Mutating a minibinder against an actinomycete PAS domain

The starting design was a 77-residue helical minibinder that laid its second and third helices across the strands and adjoining loops of a PAS domain-containing protein from Actinomycetes.

Target: MGVKDSYAVVVADTDGLIRSWDSGAERLLGHQAGAVVGQRLDVIVPDEYKEAHWTAFHALMATPATSTDTALDRGAVRLPVHCQDGSVRPLAVRLILLRDPWGSPAGAVALFSAAEAPAGADALPEL

Starting binder: NIERLVRRAARQFGLPDEVFERSMVEIFSIIAESSDESEEELEERIRRLASVLMILERERIERREEEERRREEERRQ

This is the structural model for those sequences.
């Protein structure tokens, strides 16, 4: 599958509802925007990971307004993603915390890609 | 170049916070570096994100104002 130049951009609000699902997300993840906008992020999280996902999501949404130490600059992390066809794919996911004018969390942007270079992404080789 | 497109979208939607603008620049710089998308395709995705961010910011402002009104009413009673 040639998705070398596809990035999915997904926006969730502070309650974890999908507010935006762009054309890259439709191509990469298969879900259509009309089917998932307004739904919780659960639609892309495999069942065995849902509790951990919500724990991490709520922790991200609890980021203090004065903090600049977010996950914004950490780069991509490979996470299992539940696609529309029923498959679970390990995708590179980068998270960006959205802040309102007072610095409080206003939601999150998730960037997904099919990046293939473990050594070039977030790899920590055990060699 | 990404900065110009983001600034145009921010102006179009009235995004008051430069933090949102910088986040958008970061996002789409990453995408542009890895993508063959045309400037027109990128600008459409930028506008879509800007419109969503404006809505989210407006909702947060309204929520704070409603909470302030509730607290004031409770103090009066």
């Amino acid at each position: 599958m040639g998705v070398k130049d596809s990035y999915a951009v997904v926006v969730a609000d502070t309650d974890g509802l999908i507010r935006s699902w762009d054309s890259g997300a439709e191509r990469l993840l298969g879900h259509q925007a009309g089917a998932v906008v307004g739904q919780r992020l659960d639609v892309i999280v495999p069942d065995e990971y849902k509790e951990a996902h919500w724990t991490a999501f709520h922790a991200l949404m609890a980021t203090p307004a004065t903090s600049t130490d977010t996950a914004l600059d950490r780069g991509a992390v490979r996470l299992p993603v539940h696609c529309q066809d029923g498959s679970v794919r390990p995708l590179a996911v980068r998270l960006i915390l959205l802040r309102d004018p007072w610095g409080s969390p206003a939601g999150a942007v998730a960037l997904f890609s099919a990046a293939e270079a473990p050594a070039g992404a977030d790899a920590l080789p055990e060699l | 170049n990404i900065e110009r497109l983001v600034r145009r979208a921010a102006r179009q939607f009235g995004l008051p916070d430069e933090v949102f603008e910088r986040s958008m620049v970061e996002i789409f710089s990453i995408i542009a570096e890895s993508s063959d998308e045309s400037e027109e395709e990128l600008e459409e995705r930028i506008r879509r994100l800007a419109s969503v961010l404006m809505i989210l910011e407006r909702e947060r402002i309204e929520r704070r104002e409603e909470e302030e009104r509730r607290r004031e009413e409770e103090r009066r009673q």

The binder's Ile27 rested on the target's Ile96, Val109 and Leu111, while its third helix ran from the target's Asp22, past Arg19, to the loop bearing Asp100 and Trp102. Nothing was measured: every structure and effect on binding came from a model. Each step mutated the best binder so far, the incumbent, and was judged against it.

The first step put leucine in place of Phe20, histidine in place of Arg64 and phenylalanine in place of Arg75. Phe20 had touched the target's Leu98 and Arg99, Arg64 its Asp100, Trp102 and Ser104, and Arg75 nothing steadily. The trio was predicted to stabilize the complex and became the incumbent. Leu20 kept the target's Leu98, His64 kept its Trp102, and Phe75 stayed free. Contacts were only lost, so they did not explain the gain.

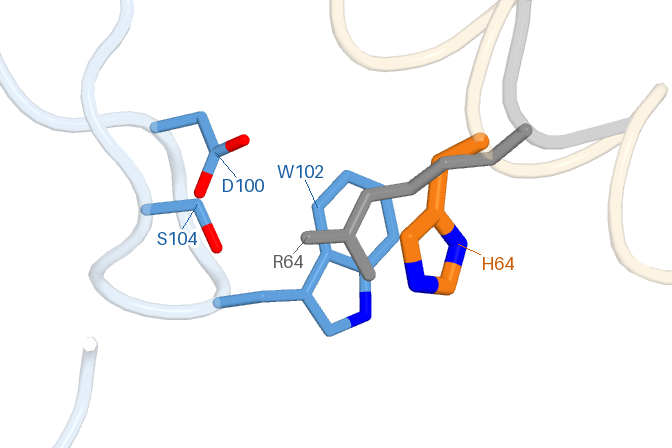
Histidine in place of Arg64 near the target's Asp100, Trp102 and Ser104, with the old side chain gray, the new orange and the target blue. Throughout, dashed lines are the polar contacts of just the one model drawn; only those that persist from model to model count as bonds in the text.

Next came aspartate in place of Arg45, leucine in place of Val52 and threonine in place of Glu57. Arg45 had bonded to the target's Asp22 and Tyr7 backbone, Val52 had touched its Val11, Arg19 and Ser20, and Glu57 its Pro101. The set was predicted to destabilize the complex. Thr57 kept its contact, Leu52 lost the target's Ser20, and Asp45 disengaged, plausibly repelled by the target's Asp22.

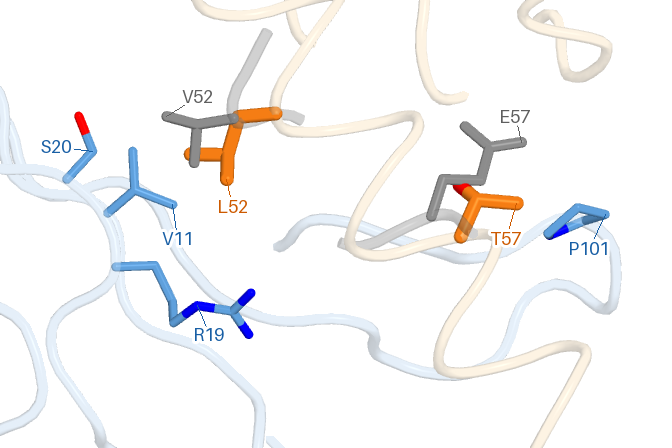
Leucine in place of Val52 and threonine in place of Glu57, with the target's Val11, Arg19, Ser20 and Pro101.

Step three tried aspartate in place of Ser35, glutamate in place of Leu56 and leucine in place of Arg60. Ser35 had grazed the target's Lys4, Leu56 had lain against its Asp13 and Arg19, and Arg60 had engaged its Asp100, Pro105 and Ala106. Severe destabilization was predicted. The binder shifted, Asp35 and Glu56 had no steady partners, and Leu60 only brushed the target's Trp102. An acid near the target's Asp13 may have been unwelcome.

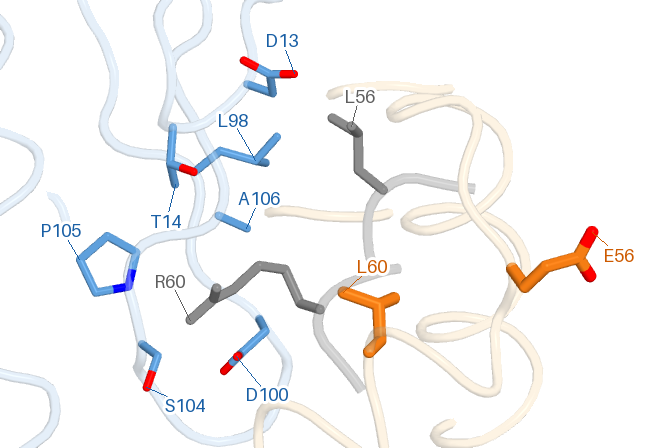
Leucine in place of Arg60 and glutamate in place of Leu56, with the target's Asp13, Asp100 and Ala106.

Threonine in place of Ile27 altered the residue covering the target's Ile96, Val109 and Leu111. This was predicted to destabilize the complex. Only the Leu111 contact survived, suggesting that this greasy patch needed a larger, nonpolar side chain.

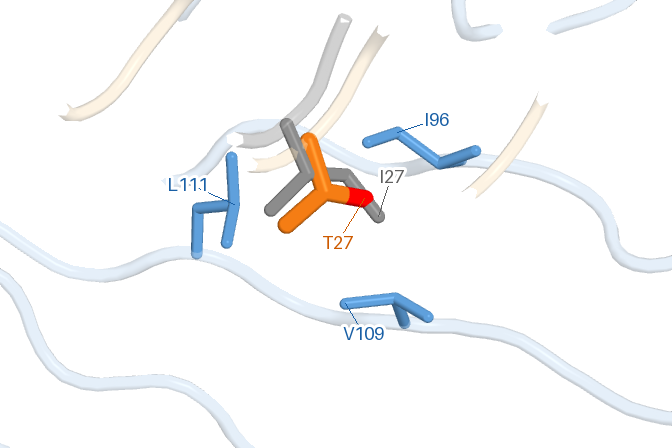
Threonine in place of Ile27, with the target's Ile96, Val109 and Leu111.

Step five combined valine in place of Leu20, glutamine in place of Leu56 and lysine in place of Arg60, whose partners included the target's Leu98, Arg19 and Asp100, respectively. The complex was predicted to be greatly destabilized. Gln56 hydrogen-bonded to the target's backbone at Ala12 and Ala106, but Val20 lost contact, Lys60 formed no salt bridge, and Ile27 left the target's Leu111. The new bonds apparently could not repay these losses.

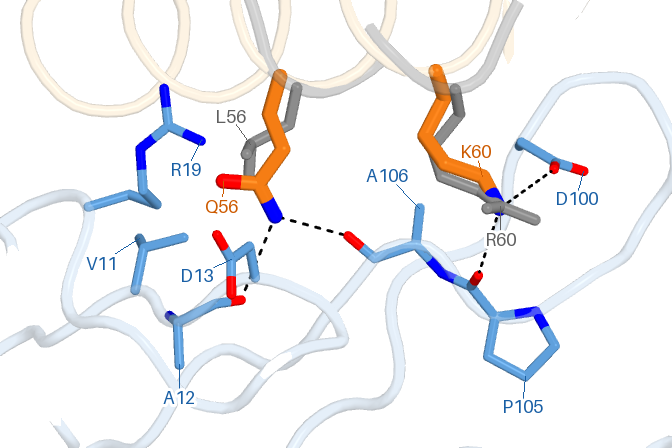
Lysine in place of Arg60 and glutamine in place of Leu56, with the target's Ala12, Asp100 and Ala106.

Lysine in place of Glu26, methionine in place of Glu37 and leucine in place of Val52 followed. Glu26 had touched the target's Leu72, Glu37 had paired with its Arg27, and Val52 had sat by its Ser20. The model predicted strong destabilization. Lys26 gained a salt bridge to the target's Asp73, perhaps outweighed by Met37 losing Arg27 and Leu52 losing Ser20.

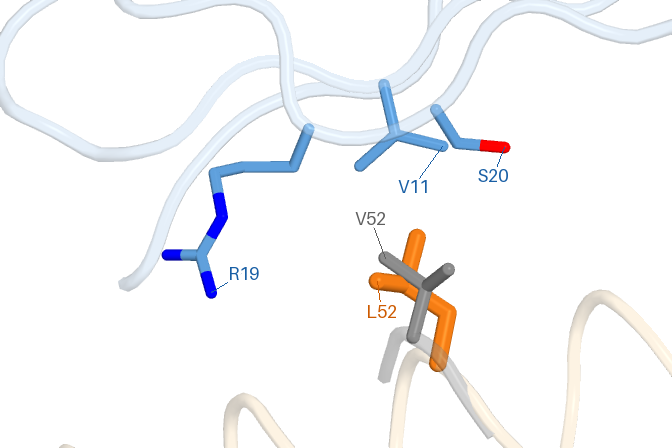
Leucine in place of Val52, with the target's Val11, Arg19 and Ser20.

Step seven used serine in place of Asp36, leucine in place of Val52 and glutamine in place of His64. Asp36 had skimmed the target's Lys4, Val52 had sat on its strands, and His64 against its Trp102. These were predicted to destabilize the complex sharply. No reliable binding arrangement emerged, leaving no contacts to interpret.

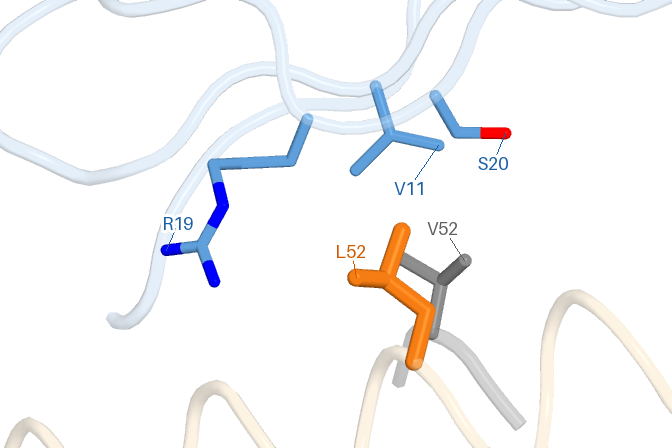
Leucine in place of Val52 beside the target's Val11, Arg19 and Ser20.

Then came leucine in place of Asp36, methionine in place of Leu56 and glycine in place of Arg60, previously by the target's Lys4, Arg19 and Asp100, respectively. Predicted stability was essentially unchanged, and the incumbent stayed. Leu36 reached the target's Val3, and Met56 added its Val11 while keeping Asp13 and Arg19. That packing may have offset the salt bridge Gly60 could not make, so Arg60 appeared dispensable in this setting.

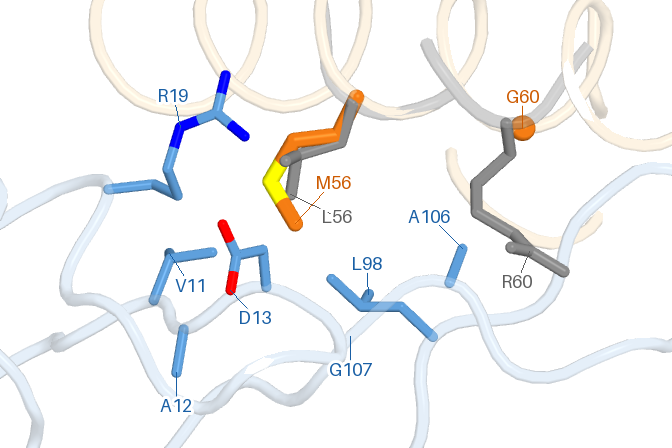
Methionine in place of Leu56 and glycine in place of Arg60, with the target's Val11, Asp13, Arg19 and Ala106.

Step nine placed aspartate in place of Glu37, asparagine in place of Arg45 and leucine in place of Ile61. The originals had engaged the target's Arg27, its Tyr7 and Asp22, and its Pro101 and Trp102, respectively. A large destabilization was predicted. Both salt bridges vanished, probably because the shorter side chains could not reach, and Leu61 kept only the target's Trp102.

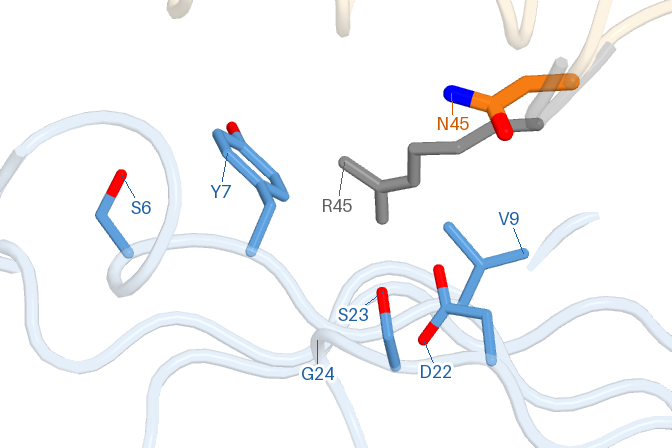
Asparagine in place of Arg45, with the target's Tyr7 and Asp22.

Another step brought leucine in place of Glu33, lysine in place of Glu37 and phenylalanine in place of Leu56. Glu33 had been free, Glu37 paired with the target's Arg27, and Leu56 against its Asp13 and Arg19. Together they were predicted to destabilize the complex badly. The model could not place the binder confidently; charge reversal or a bulky ring might have interfered.

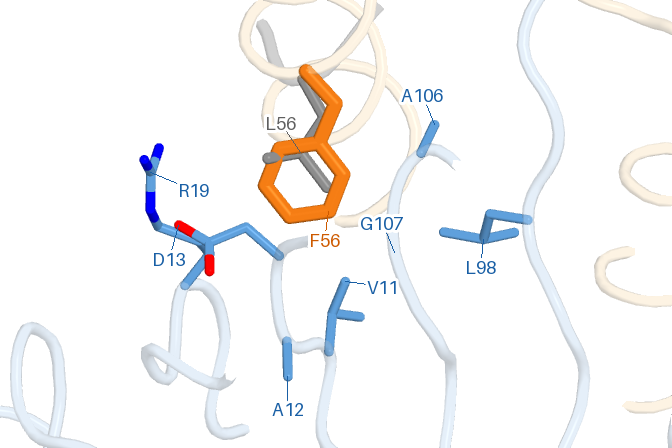
Phenylalanine in place of Leu56, with the target's Val11, Asp13 and Arg19.

Valine in place of Leu49 shortened a side chain that had just reached the target's Val11. The prediction was a less stable complex. Val49 brushed the target's Val9 instead; such faint contacts explained little, though valine generally suits helices less well than leucine.

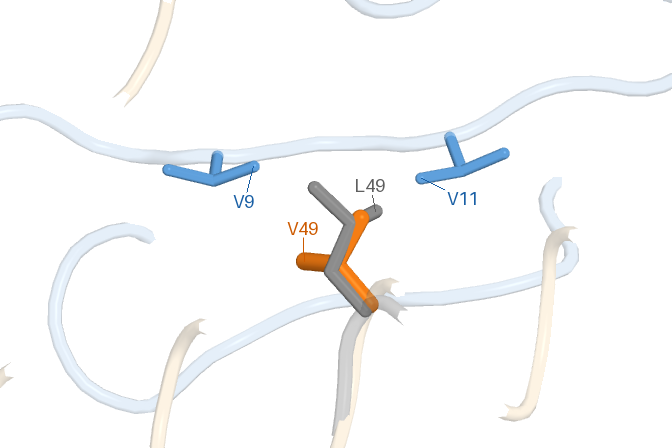
Valine in place of Leu49, with the target's Val9 and Val11.

Step twelve introduced glutamine in place of Arg45, phenylalanine in place of Arg48 and lysine in place of Arg60. Arg45 and Arg60 had paired with the target's Asp22 and Asp100, while Arg48 had grazed its Trp21 and Asp22. The complex was predicted to be heavily destabilized. No dependable placement was found, possibly reflecting the positive charge removed near the target's Asp22.

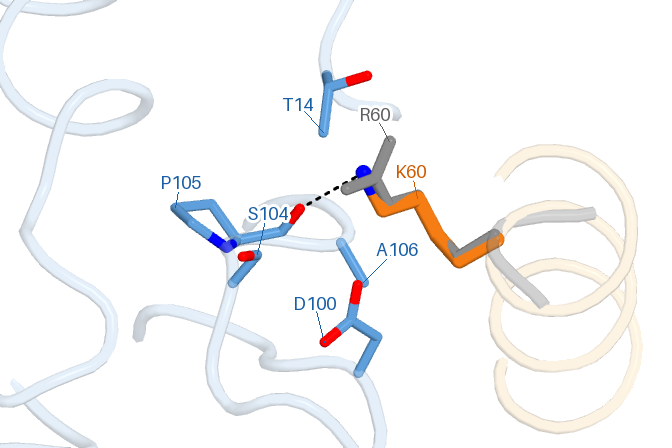
Lysine in place of Arg60, with the target's Asp100, Pro105 and Ala106.

Phenylalanine in place of Asp36, asparagine in place of Arg60 and serine in place of Arg63 came next. Arg60 had paired with the target's Asp100, and the others had skimmed its Lys4 and Thr14. Predicted destabilization was large. Phe36 and Ser63 made no steady contact, and Asn60 packed without a salt bridge. New bonds from Glu26 and Ser35 to the target's Arg94 and Asp5 apparently did not compensate.

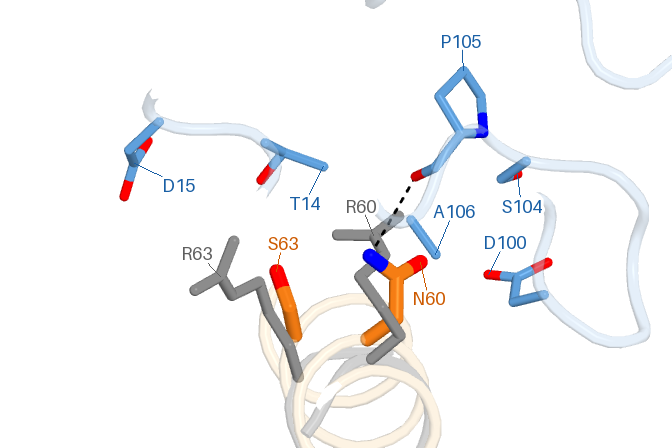
Asparagine in place of Arg60 and serine in place of Arg63, with the target's Thr14, Asp100 and Ala106.

Step fourteen took lysine in place of Arg45, isoleucine in place of Arg63 and threonine in place of His64. Arg45 had held the target's Tyr7 and Asp22, Arg63 had grazed its Thr14, and His64 had met its Trp102. They were predicted to destabilize the complex. Ile63 was free and Thr64 kept its partner. Lys45 retained the salt bridge but not the backbone hydrogen bond, hinting that charge alone was insufficient.

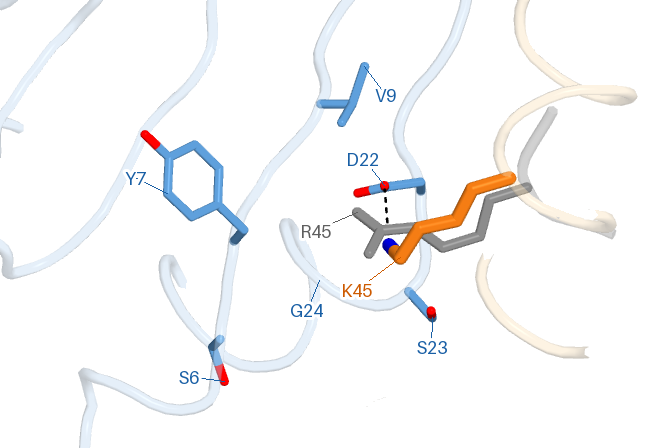
Lysine in place of Arg45, with the target's Tyr7 and Asp22.

Then followed glutamine in place of Leu20, glutamine in place of Ser34 and tyrosine in place of Glu59, which had met the target's Leu98, Tyr7 and Arg19, respectively. The model predicted a far less stable complex. Gln34 kept its partner, and Gln20 traded packing for a hydrogen bond to the target's Arg99 backbone. Both Tyr59 and Leu56 lost the target's Arg19, a likely cost.

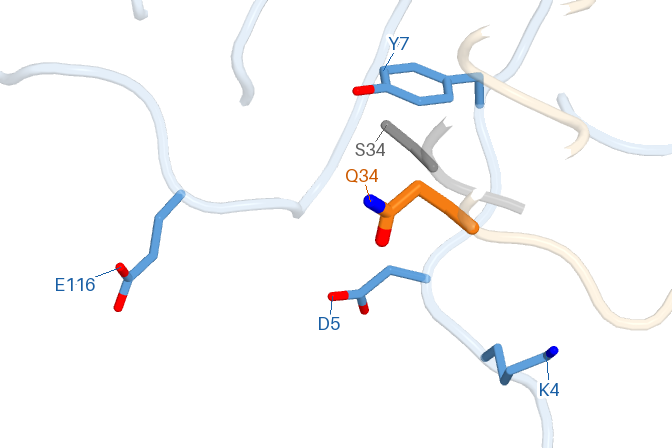
Glutamine in place of Ser34, with the target's Lys4, Asp5 and Tyr7.

Threonine in place of Val52 changed the residue lying on the target's Val11, Arg19 and Ser20. It was predicted to stabilize the complex and became the incumbent. Thr52 kept those partners, and Leu49 now packed against the target's Val9. Threonine preserves valine's shape, and its hydroxyl may have suited this partly polar spot, although no hydrogen bond to the target was seen.

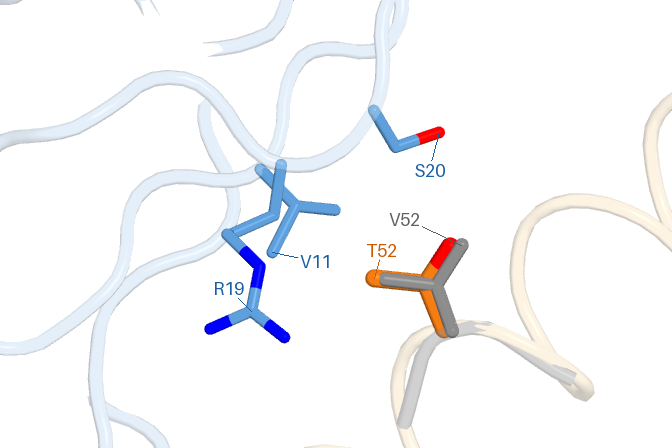
Threonine in place of Val52, with the target's Val11, Arg19 and Ser20.

This design, carrying Leu20, Thr52, His64 and Phe75, was the overall best. Its complex was confidently modelled and predicted to be far more stable than the starting one.

Final binder: NIERLVRRAARQFGLPDEVLERSMVEIFSIIAESSDESEEELEERIRRLASTLMILERERIERHEEEERRREEEFRQ

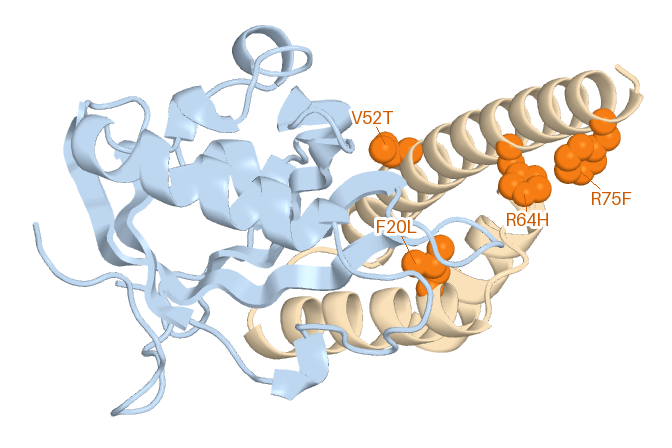
The final complex, with the target pale blue, the binder pale orange and the mutated side chains as orange spheres.

Against this target, the predictions favored a sizeable nonpolar residue at binder position 27, leucine over valine at 49, and compact threonine at 52; these rested on single mutations. Combined mutations suggested, less firmly, leucine at 20 for the target's Leu98, leucine or methionine at 56, and histidine at 64 against its Trp102. They also favored long charged side chains: Glu37, Arg45 and Glu59 facing the target's Arg27, Asp22 and Arg19, and Arg60 facing its Asp100, although one combination tolerated glycine there. They argued for avoiding leucine at 52, polar or aromatic residues at 56, and shortened or reversed charges at 37 and 45.